# Mutating a nanobody against a WYL domain-containing protein

The target was a WYL domain-containing protein from Bacteroidota.

Target sequence: MIALLTDAIQSQLLIEFEYDGGLRVVEPHCHGTSSKGNHVLRAYQVDGYSSTGKMGWKLYDVSKITSITVQEEKFLTLRPDYSRGDKGMVSIYHEL

Starting nanobody, numbered sequentially along the chain: QVQLVESGGGLVQAGGSLRLSCAASGFTFSKKLMRWYRQAPGKEREWVAAISASGSKTYYADSVKGRFTISRDNAKNTVYLQMNSLKPEDTAVYYCNVLAATAGGYYAFYWGQGTQVTVSA

Folding the sequences together gives this model.
């Protein structure tokens, strides 16, 4: 999982996965460990299920991600409101 | 030259059913996840349903679960939306959609022109 997410972030590829029984298609930007020790992914959701009905920034618990695939499609450069050094993470495996 | 053409919309009374179709061309349909969206007057476009490339997995928005069924026929390059137990709140233009790469390899959403669904009380 760490290598897969690092490669997707580094290559700026979309990823698709199931999360809480719903489809997600996202732009992966950063992953690391939270203060609780969980592996987390900061990604911008562009398609699929959202409990709020809104696309945008999400912080995913990587342990809840299933059926993950890296897509062939690339996303453009960083979202304007993205910042390195994600405040939700105490250590970072890889970031854009 | 991605083309998506929706059809099957119309006027129906509440509780009724409609079957929408989306004919696709200009990409390898059998390799792509396909989606339905809708847009009601004065609202933003919203995701409704998705189906995996093989058709083995389907996904639905909470507002349509149990009432709508997405399916596909890869031999005909067509995705379907069976809409049952229709409500006035389902009134919208319905669009099929594919996420695919542009010439530069970056993703884009490609949309059809849409088909109008009107559900009368």
């Amino acid at each position: 999982m760490i290598a897969l997410l690092t490669d997707a972030i580094q290559s700026q590829l979309l990823i698709e996965f199931e999360y809480d029984g719903g489809l997600r298609v996202v732009e992966p930007h950063c992953h690391g460990t939270s203060s609780k020790g969980n592996h987390v992914l900061r990604a911008y959701q562009v398609d699929g299920y959202s409990s709020t009905g809104k696309m945008g920034w999400k912080l995913y618990d990587v342990s809840k991600i299933t059926s993950i695939t890296v897509q062939e499609e690339k996303f453009l450069t960083l979202r304007p409101d993205y910042s390195r050094g994600d405040k939700g993470m105490v250590s970072i495996y890889h970031e854009l | 030259q991605v083309q998506l053409v929706e059809s099957g919309g119309g006027l129906v009374q509440a509780g009724g059913s409609l079957r929408l179709s989306c004919a696709a061309s200009g990409f390898t349909f059998s390799k792509k996840l396909m989606r339905w969206y809708r847009q009601a007057p004065g609202k933003e476009r919203e995701w409704v349903a998705a189906i995996s490339a093989s058709g083995s997995k389907t996904y639905y928005a909470d507002s349509v679960k149990g009432r709508f069924t997405i399916s596909r026929d890869n031999a005909k390059n067509t995705v379907y939306l069976q809409m049952n137990s229709l409500k006035p709140e389902d009134t919208a233009v319905y669009y099929c959609n594919v996420l695919a790469a542009t010439a530069g390899g970056y993703y884009a959403f490609y949309w059809g022109q849409g088909t109008q669904v009107t559900v009368s009380a």

All structures and binding outcomes here were predicted by computer, not measured.

## K57N+L99R+Y107E

In the starting nanobody, the initial template, K57 of CDR2 formed a salt bridge with target E18 and a hydrogen bond with S67. In CDR3, L99 lay against target L14 and E73, while Y107 nestled among target L14, E27, V46, E73 and F75, hydrogen-bonding to E27 and, backbone to backbone, to K74.

Once these mutations were in, predicted affinity was far lower. The mutant could not be placed reliably. One plausible contributor was the acid at 107, which would have faced target E27 and E73.

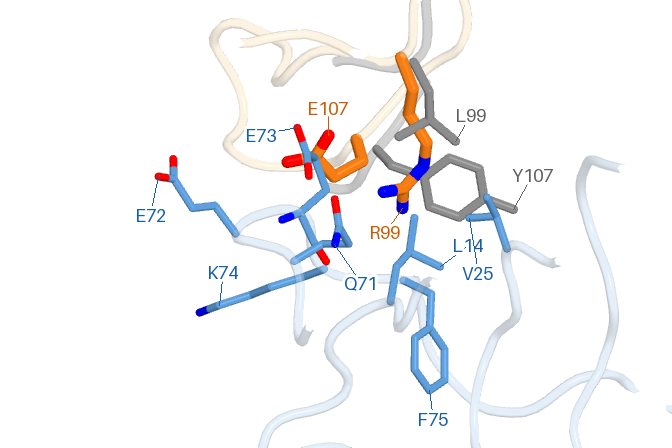
Y107E and L99R overlaid on the template's pose near target L14, E73 and F75, with old side chains gray, new ones orange and target residues blue. The close-ups each come from a single predicted structure, whose polar contacts are dashed; the text goes by what most predictions agree on, which may be fewer bonds.

## L33D+Y106R+Y107N

L33 in CDR1 rested on target L23, and Y106 lay along target K74, F75 and L76, next to Y107.

As I read the prediction, this was a large loss for binding. No dependable pose emerged. Three largely nonpolar side chains had become polar or charged, probably a poor match for the leucines and phenylalanine opposite.

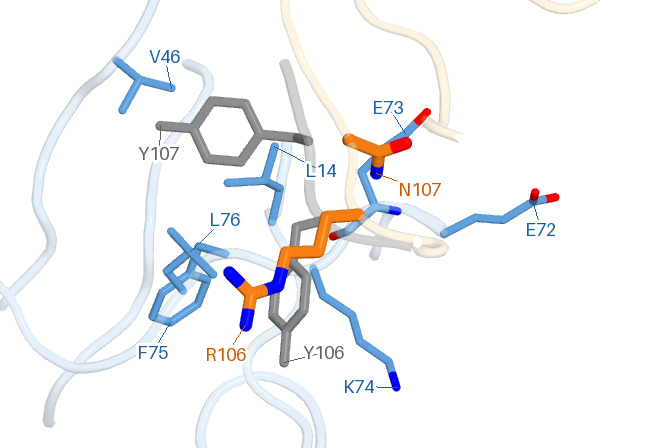
Y107N and Y106R overlaid on the template's pose, with target L14, K74, F75 and L76.

## L33Y+K57R+Y106W

This mutant enlarged L33, which touched target L23; K57, which bonded to target E18 and S67; and Y106, which covered target K74 to L76.

With these tried, modelled binding dropped sharply. Y33 kept target L23 and added a hydrogen bond to E16. R57 kept the salt bridge but lost target S67, and W106 touched only target L76. The bigger side chains may have fitted less snugly, though these changes hardly explain so large a drop.

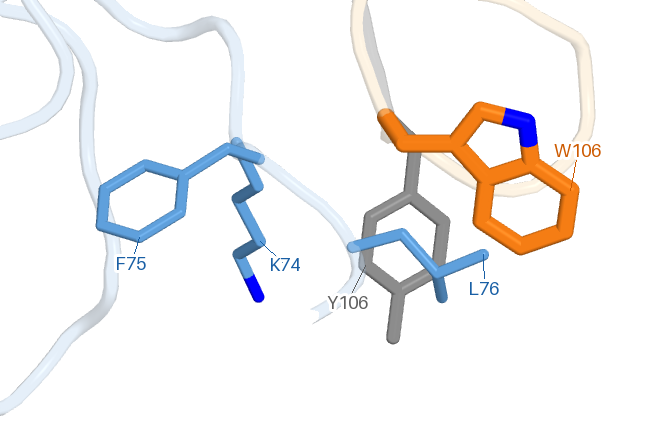
Y106W beside target K74, F75 and L76.

## K32R+A108K

K32 in CDR1 formed a salt bridge with target E73, whereas A108 in CDR3 had no lasting contact.

Following these mutations, the complex was predicted to be much less stable, and its geometry was uncertain. Arginine preserved the charge at 32, so either its shape or the new lysine at 108 may have been the trouble.

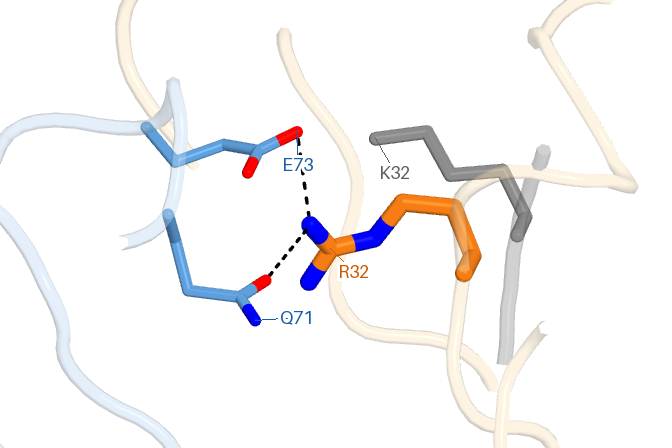
K32R beside target Q71 and E73.

## L33I+L99N+F109Y

L33 touched target L23, L99 touched target L14 and E73, and F109 in CDR3 leaned on target V46 and D47.

Compared with the template, this mutant's computed binding was far worse. There was no trustworthy pose to inspect. Altered branching at 33 or lost nonpolar packing at 99 could have mattered, but the effects could not be separated.

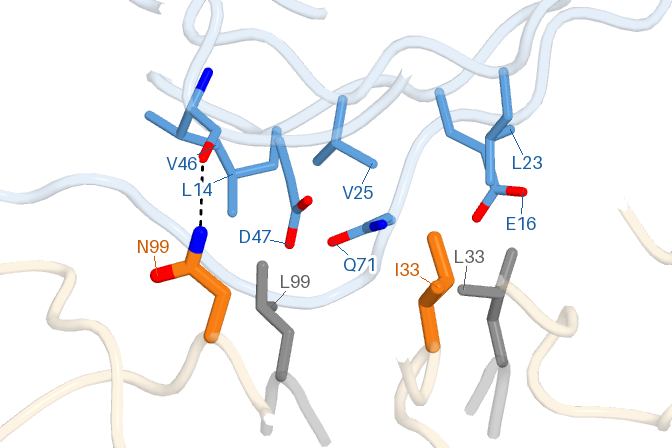
L99N and L33I among target L14, L23, V25 and V46.

## A50V+G105L+Y107F

A50 in CDR2 only grazed target L23. G105 and Y107 both made main-chain hydrogen bonds with target K74, and Y107 also bonded to target E27.

With these in the sequence, expected affinity was much lower, and the model settled on no clear arrangement. Phenylalanine lacks the hydroxyl for target E27, and replacing a glycine restricts the loop; either could have contributed.

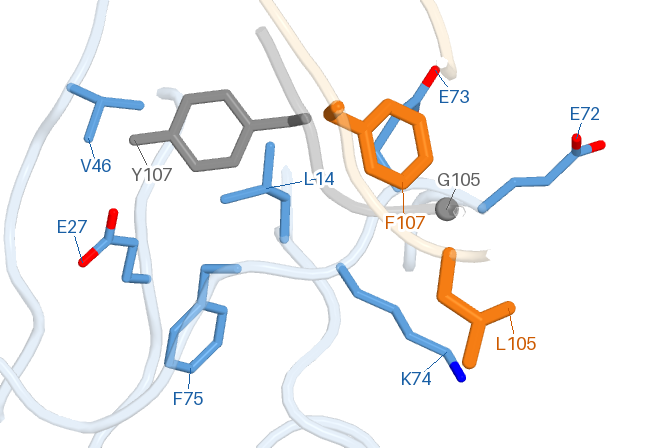
Y107F and G105L overlaid on the template's pose, with target E27, E73, K74 and F75.

## K32A+Y59L

K32 paired with target E73. Y59 in CDR2 lay against target E18 and L23 and hydrogen-bonded to E18.

To my eye, the prediction showed a heavy loss for binding. The docking was unreliable, but neither new side chain could bond to a carboxylate, so polar anchors were presumably lost in both loops.

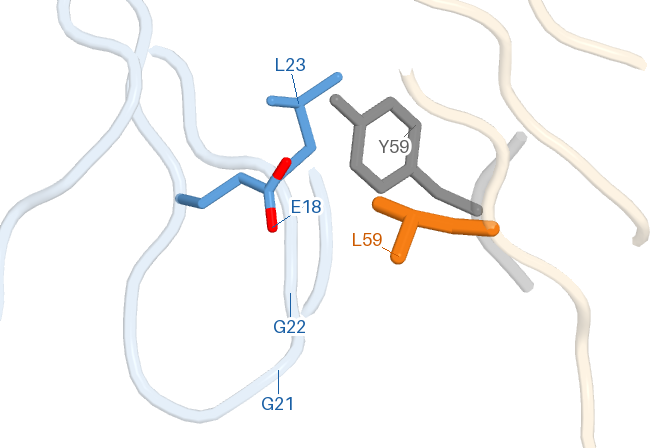
Y59L beside target E18, G21, G22 and L23.

## K31R+Y107L

K31 in CDR1 had no persistent partner, while Y107 filled the site between target L14, E27, V46, E73 and F75.

On trying this pair, binding fell steeply in the model, and no convincing pose remained. Leucine may have been too small for that site in this template, although K31R could not be excluded as a cause.

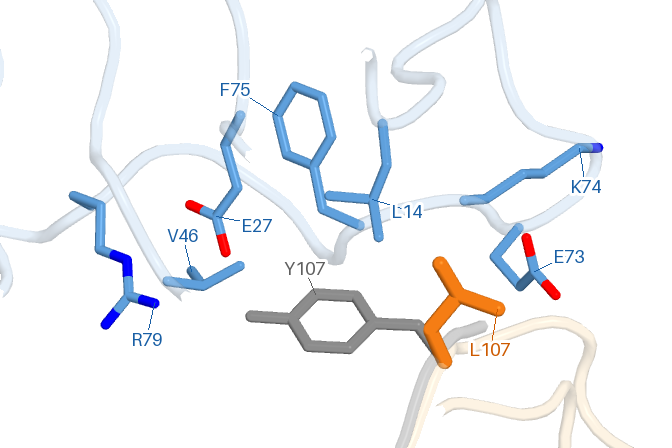
Y107L overlaid on the template's pose, with target L14, E27, V46 and F75.

## Y106A+Y107H

These adjacent tyrosines supplied much of CDR3's packing, Y106 on target K74 to L76 and Y107 from target L14 across to F75.

After both were replaced, the predicted complex was far less stable and could not be positioned with confidence. Shrinking both side chains probably removed too much buried surface.

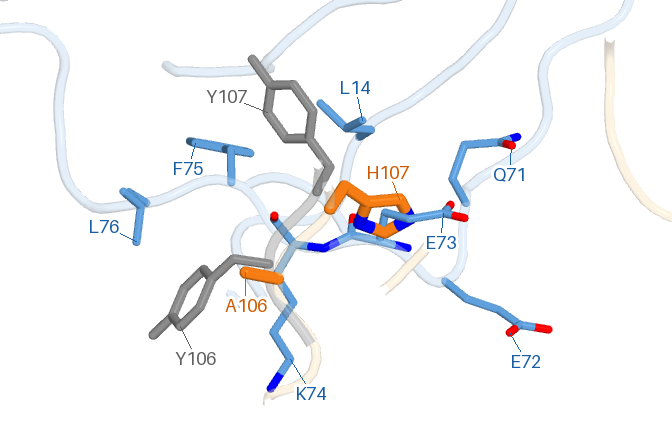
Y107H and Y106A overlaid on the template's pose, with target L14, E73, F75 and L76.

## R35G+L99R+F109Y

R35 in CDR1 formed a salt bridge with target D47. L99 touched target L14 and E73, and F109 touched target V46 and D47.

Set against the template, this mutant was predicted to bind better, and it became the new template.

The nanobody shifted on the target. G35 made no stable contact, but R99 formed a salt bridge with target E27, despite the like charge of target R79 nearby. R99 and Y109 both lay against target V46, and Y109 hydrogen-bonded to its backbone. L33 spread onto target E16 and V25, and framework Y37 bonded to the backbone of target G48. K57 and Y59 gave up their bonds to target E18 and found new partners.

L99R and F109Y had each appeared in poorer mutants, so context seemed to matter. Removing R35 may have made room for another arginine near this acidic surface.

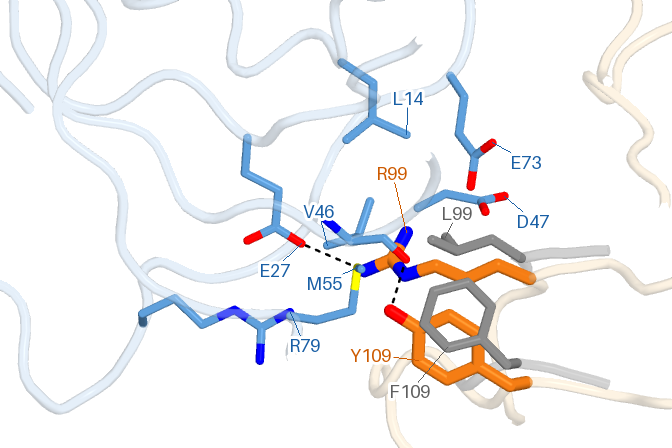
L99R and F109Y near target E27, V46, D47 and R79, with the old binder overlaid on the new pose.

## K57Y+Y59N+Y107S

In the shifted pose, K57 hydrogen-bonded to target T69 and the backbone of S67 and I68. Y59 covered target E16, E18 and L23, bonding to E16. Y107 touched target E73 and bonded to the backbone of K74.

Once these were introduced, computed affinity was far lower, with no credible pose. Losing the lysine's amine and two rings probably loosened CDR2 and CDR3 together.

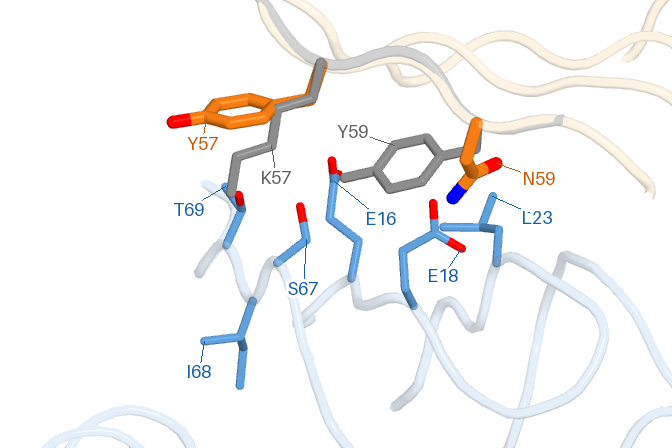
Y59N and K57Y overlaid on the template's pose, with target E16, E18, S67 and T69.

## S52E+Y59M+Y107L

S52 in CDR2 just brushed target E16, the hydrogen-bond partner of Y59. Y107 sat against target E73.

The way I saw it, this was a major predicted loss for binding. The model gave no firm placement. E52 would have brought a negative charge toward target E16 just as M59 removed the hydrogen bond to it, which could have masked any effect of L107.

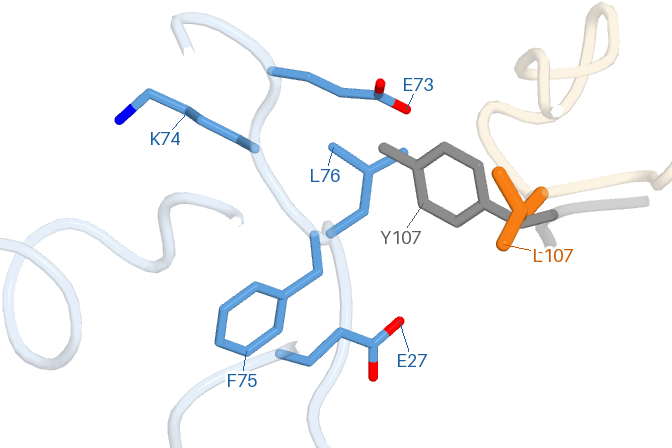
Y107L overlaid on the template's pose, with target E27, E73, K74 and F75.

## L33I+Y107R

L33 now spanned target E16, L23 and V25, while Y107 contacted target E73 and the K74 backbone.

When this pair was tried, modelled binding fell a long way, leaving the pose unresolved. Isoleucine's branching may have fitted poorly, or R107 may have crowded positive charge near binder R99 and target R79.

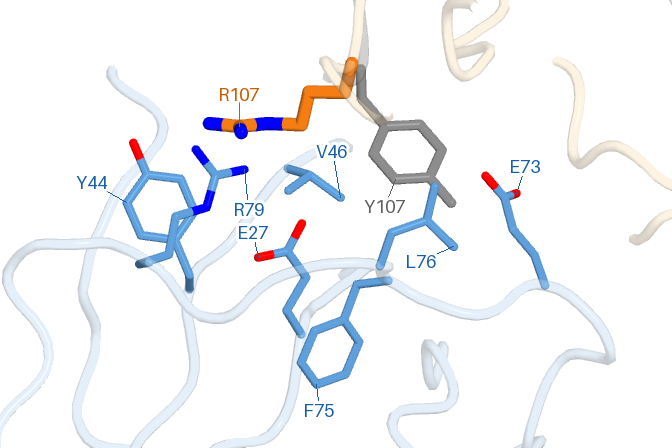
Y107R overlaid on the template's pose, with target E27, E73, F75 and R79.

## L33T+K57Y+G105I

L33 lay on target E16, L23 and V25, K57 bonded to target S67 through T69, and G105 skimmed target L76.

Following these mutations, the modelled complex was less stable. T33 hydrogen-bonded to target E16 but let go of L23 and V25, and Y57 merely leaned on target S67. I105 gained packing on target T77, R79 and P80, plus a backbone bond to R79. Elsewhere, R99 lost target E27, Y107 lost E73 and Y109 lost its packing on V46. These losses apparently outweighed the new contacts.

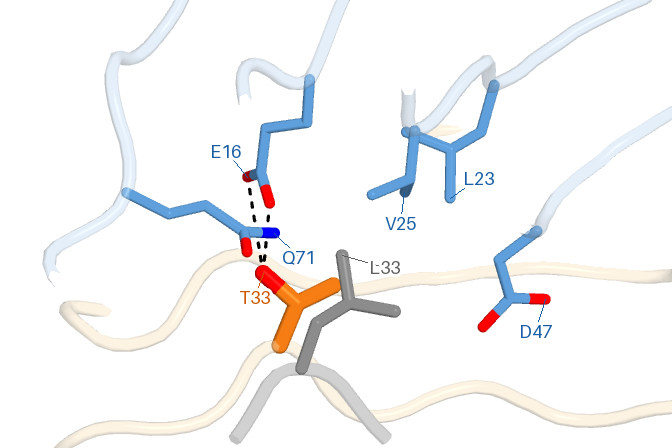
L33T beside target E16, L23 and V25.

## Y107L+Y109M

Y107 touched target E73 and bonded to the K74 backbone. Y109 lay on target V46 and bonded to its backbone.

Judged against the template, this mutant's predicted binding was far better, and it took over as the template.

L107 packed against target L14 and made a backbone hydrogen bond to R79, while M109 lay against target D47 and M55. R99 traded its salt bridge with target E27 for one with D47, and the G105 backbone bonded to target T77. Replacing two rigid rings with aliphatic side chains probably let CDR3 settle onto the target's nonpolar groups. Y107L had featured in two much poorer mutants, so its value probably depended on its partners.

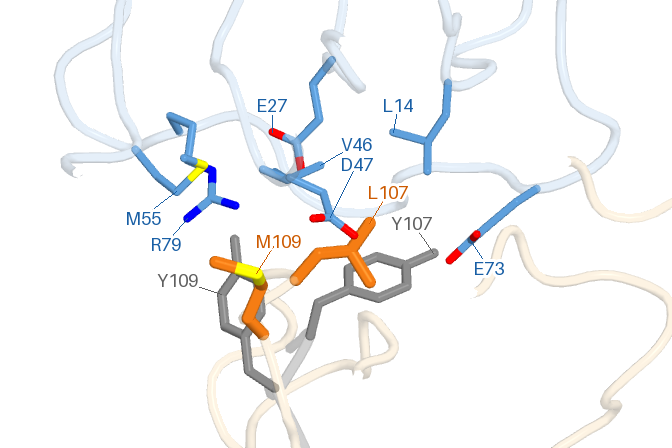
Y107L and Y109M among target L14, D47, M55 and R79.

## L33I+Y59I+R99F

L33 covered target E16, L23 and V25, and Y59 hydrogen-bonded to target E16. R99 lay against target V46 and formed salt bridges with D47 and E73.

With these in place, predicted affinity was much lower. The nanobody moved: I33 reached target D47 and G48, I59 reached target G21 and G22, and F99 sat on target G53 and M55. K32 switched from target E73 to D47, and Y37 lost its bond to D47. The new nonpolar packing seemingly could not replace the polar contacts with the target's acids.

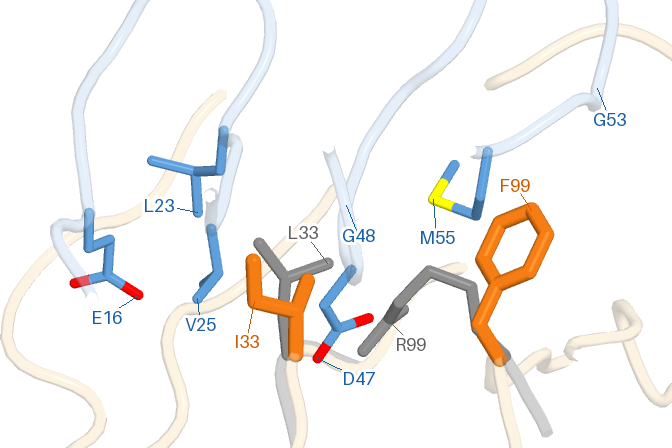
L33I and R99F near target L23, D47, G53 and M55, with the old binder overlaid on the new pose.

## Y59E+Y106S

Y59 lay across target E16, E18 and L23, and Y106 rested on target T77, R79 and P80.

I read this as a severe loss for predicted binding. No reliable pose was found. E59 would have faced two target glutamates, and S106 was probably too short to preserve the tyrosine's packing.

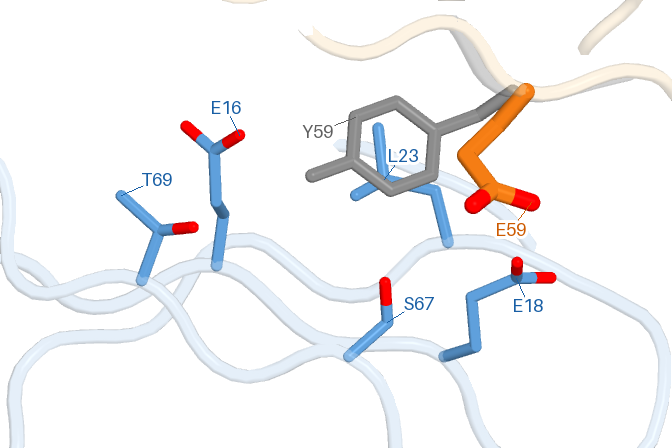
Y59E overlaid on the template's pose, with target E16, E18 and L23.

## What this target wants from a binder

The best design was the Y107L+Y109M mutant, or R35G+L99R+Y107L+F109M relative to the start. It had a confidently modelled interface and was predicted to bind far better than the starting nanobody.

Final sequence: QVQLVESGGGLVQAGGSLRLSCAASGFTFSKKLMGWYRQAPGKEREWVAAISASGSKTYYADSVKGRFTISRDNAKNTVYLQMNSLKPEDTAVYYCNVRAATAGGYLAMYWGQGTQVTVSA

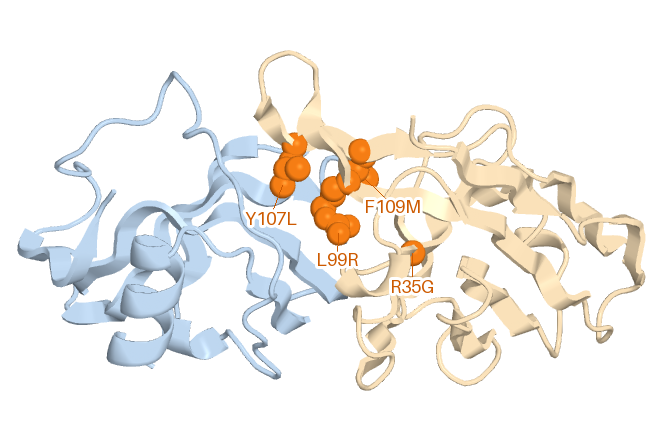
The whole final complex, with the target pale blue, the binder pale orange and side chains changed from the start as orange spheres.

No mutation was tested alone, so these preferences are inferences. The predictions favored positive charges and hydrogen-bond donors facing the target's acids: K32 at target E73, R99 (alongside G35) at target D47 and E73, Y37 and N97 at target D47, and Y59 at target E16. K57 added hydrogen bonds along target S67 to T69.

They also favored well-fitted nonpolar packing: L33 on target L23 and V25, framework W47 on target G22, L23, G48 and Y49, and Y106 on target T77, R79 and P80. In the final pose, aliphatic L107 and M109, against target L14 and M55, were preferred to a pair of tyrosines.

The predictions argued against placing acids near the target's glutamates and against small polar residues at 106 or 107. Every mutant that replaced K32, L33, K57, Y59 or Y106 was predicted to bind worse, even when the substitution looked conservative.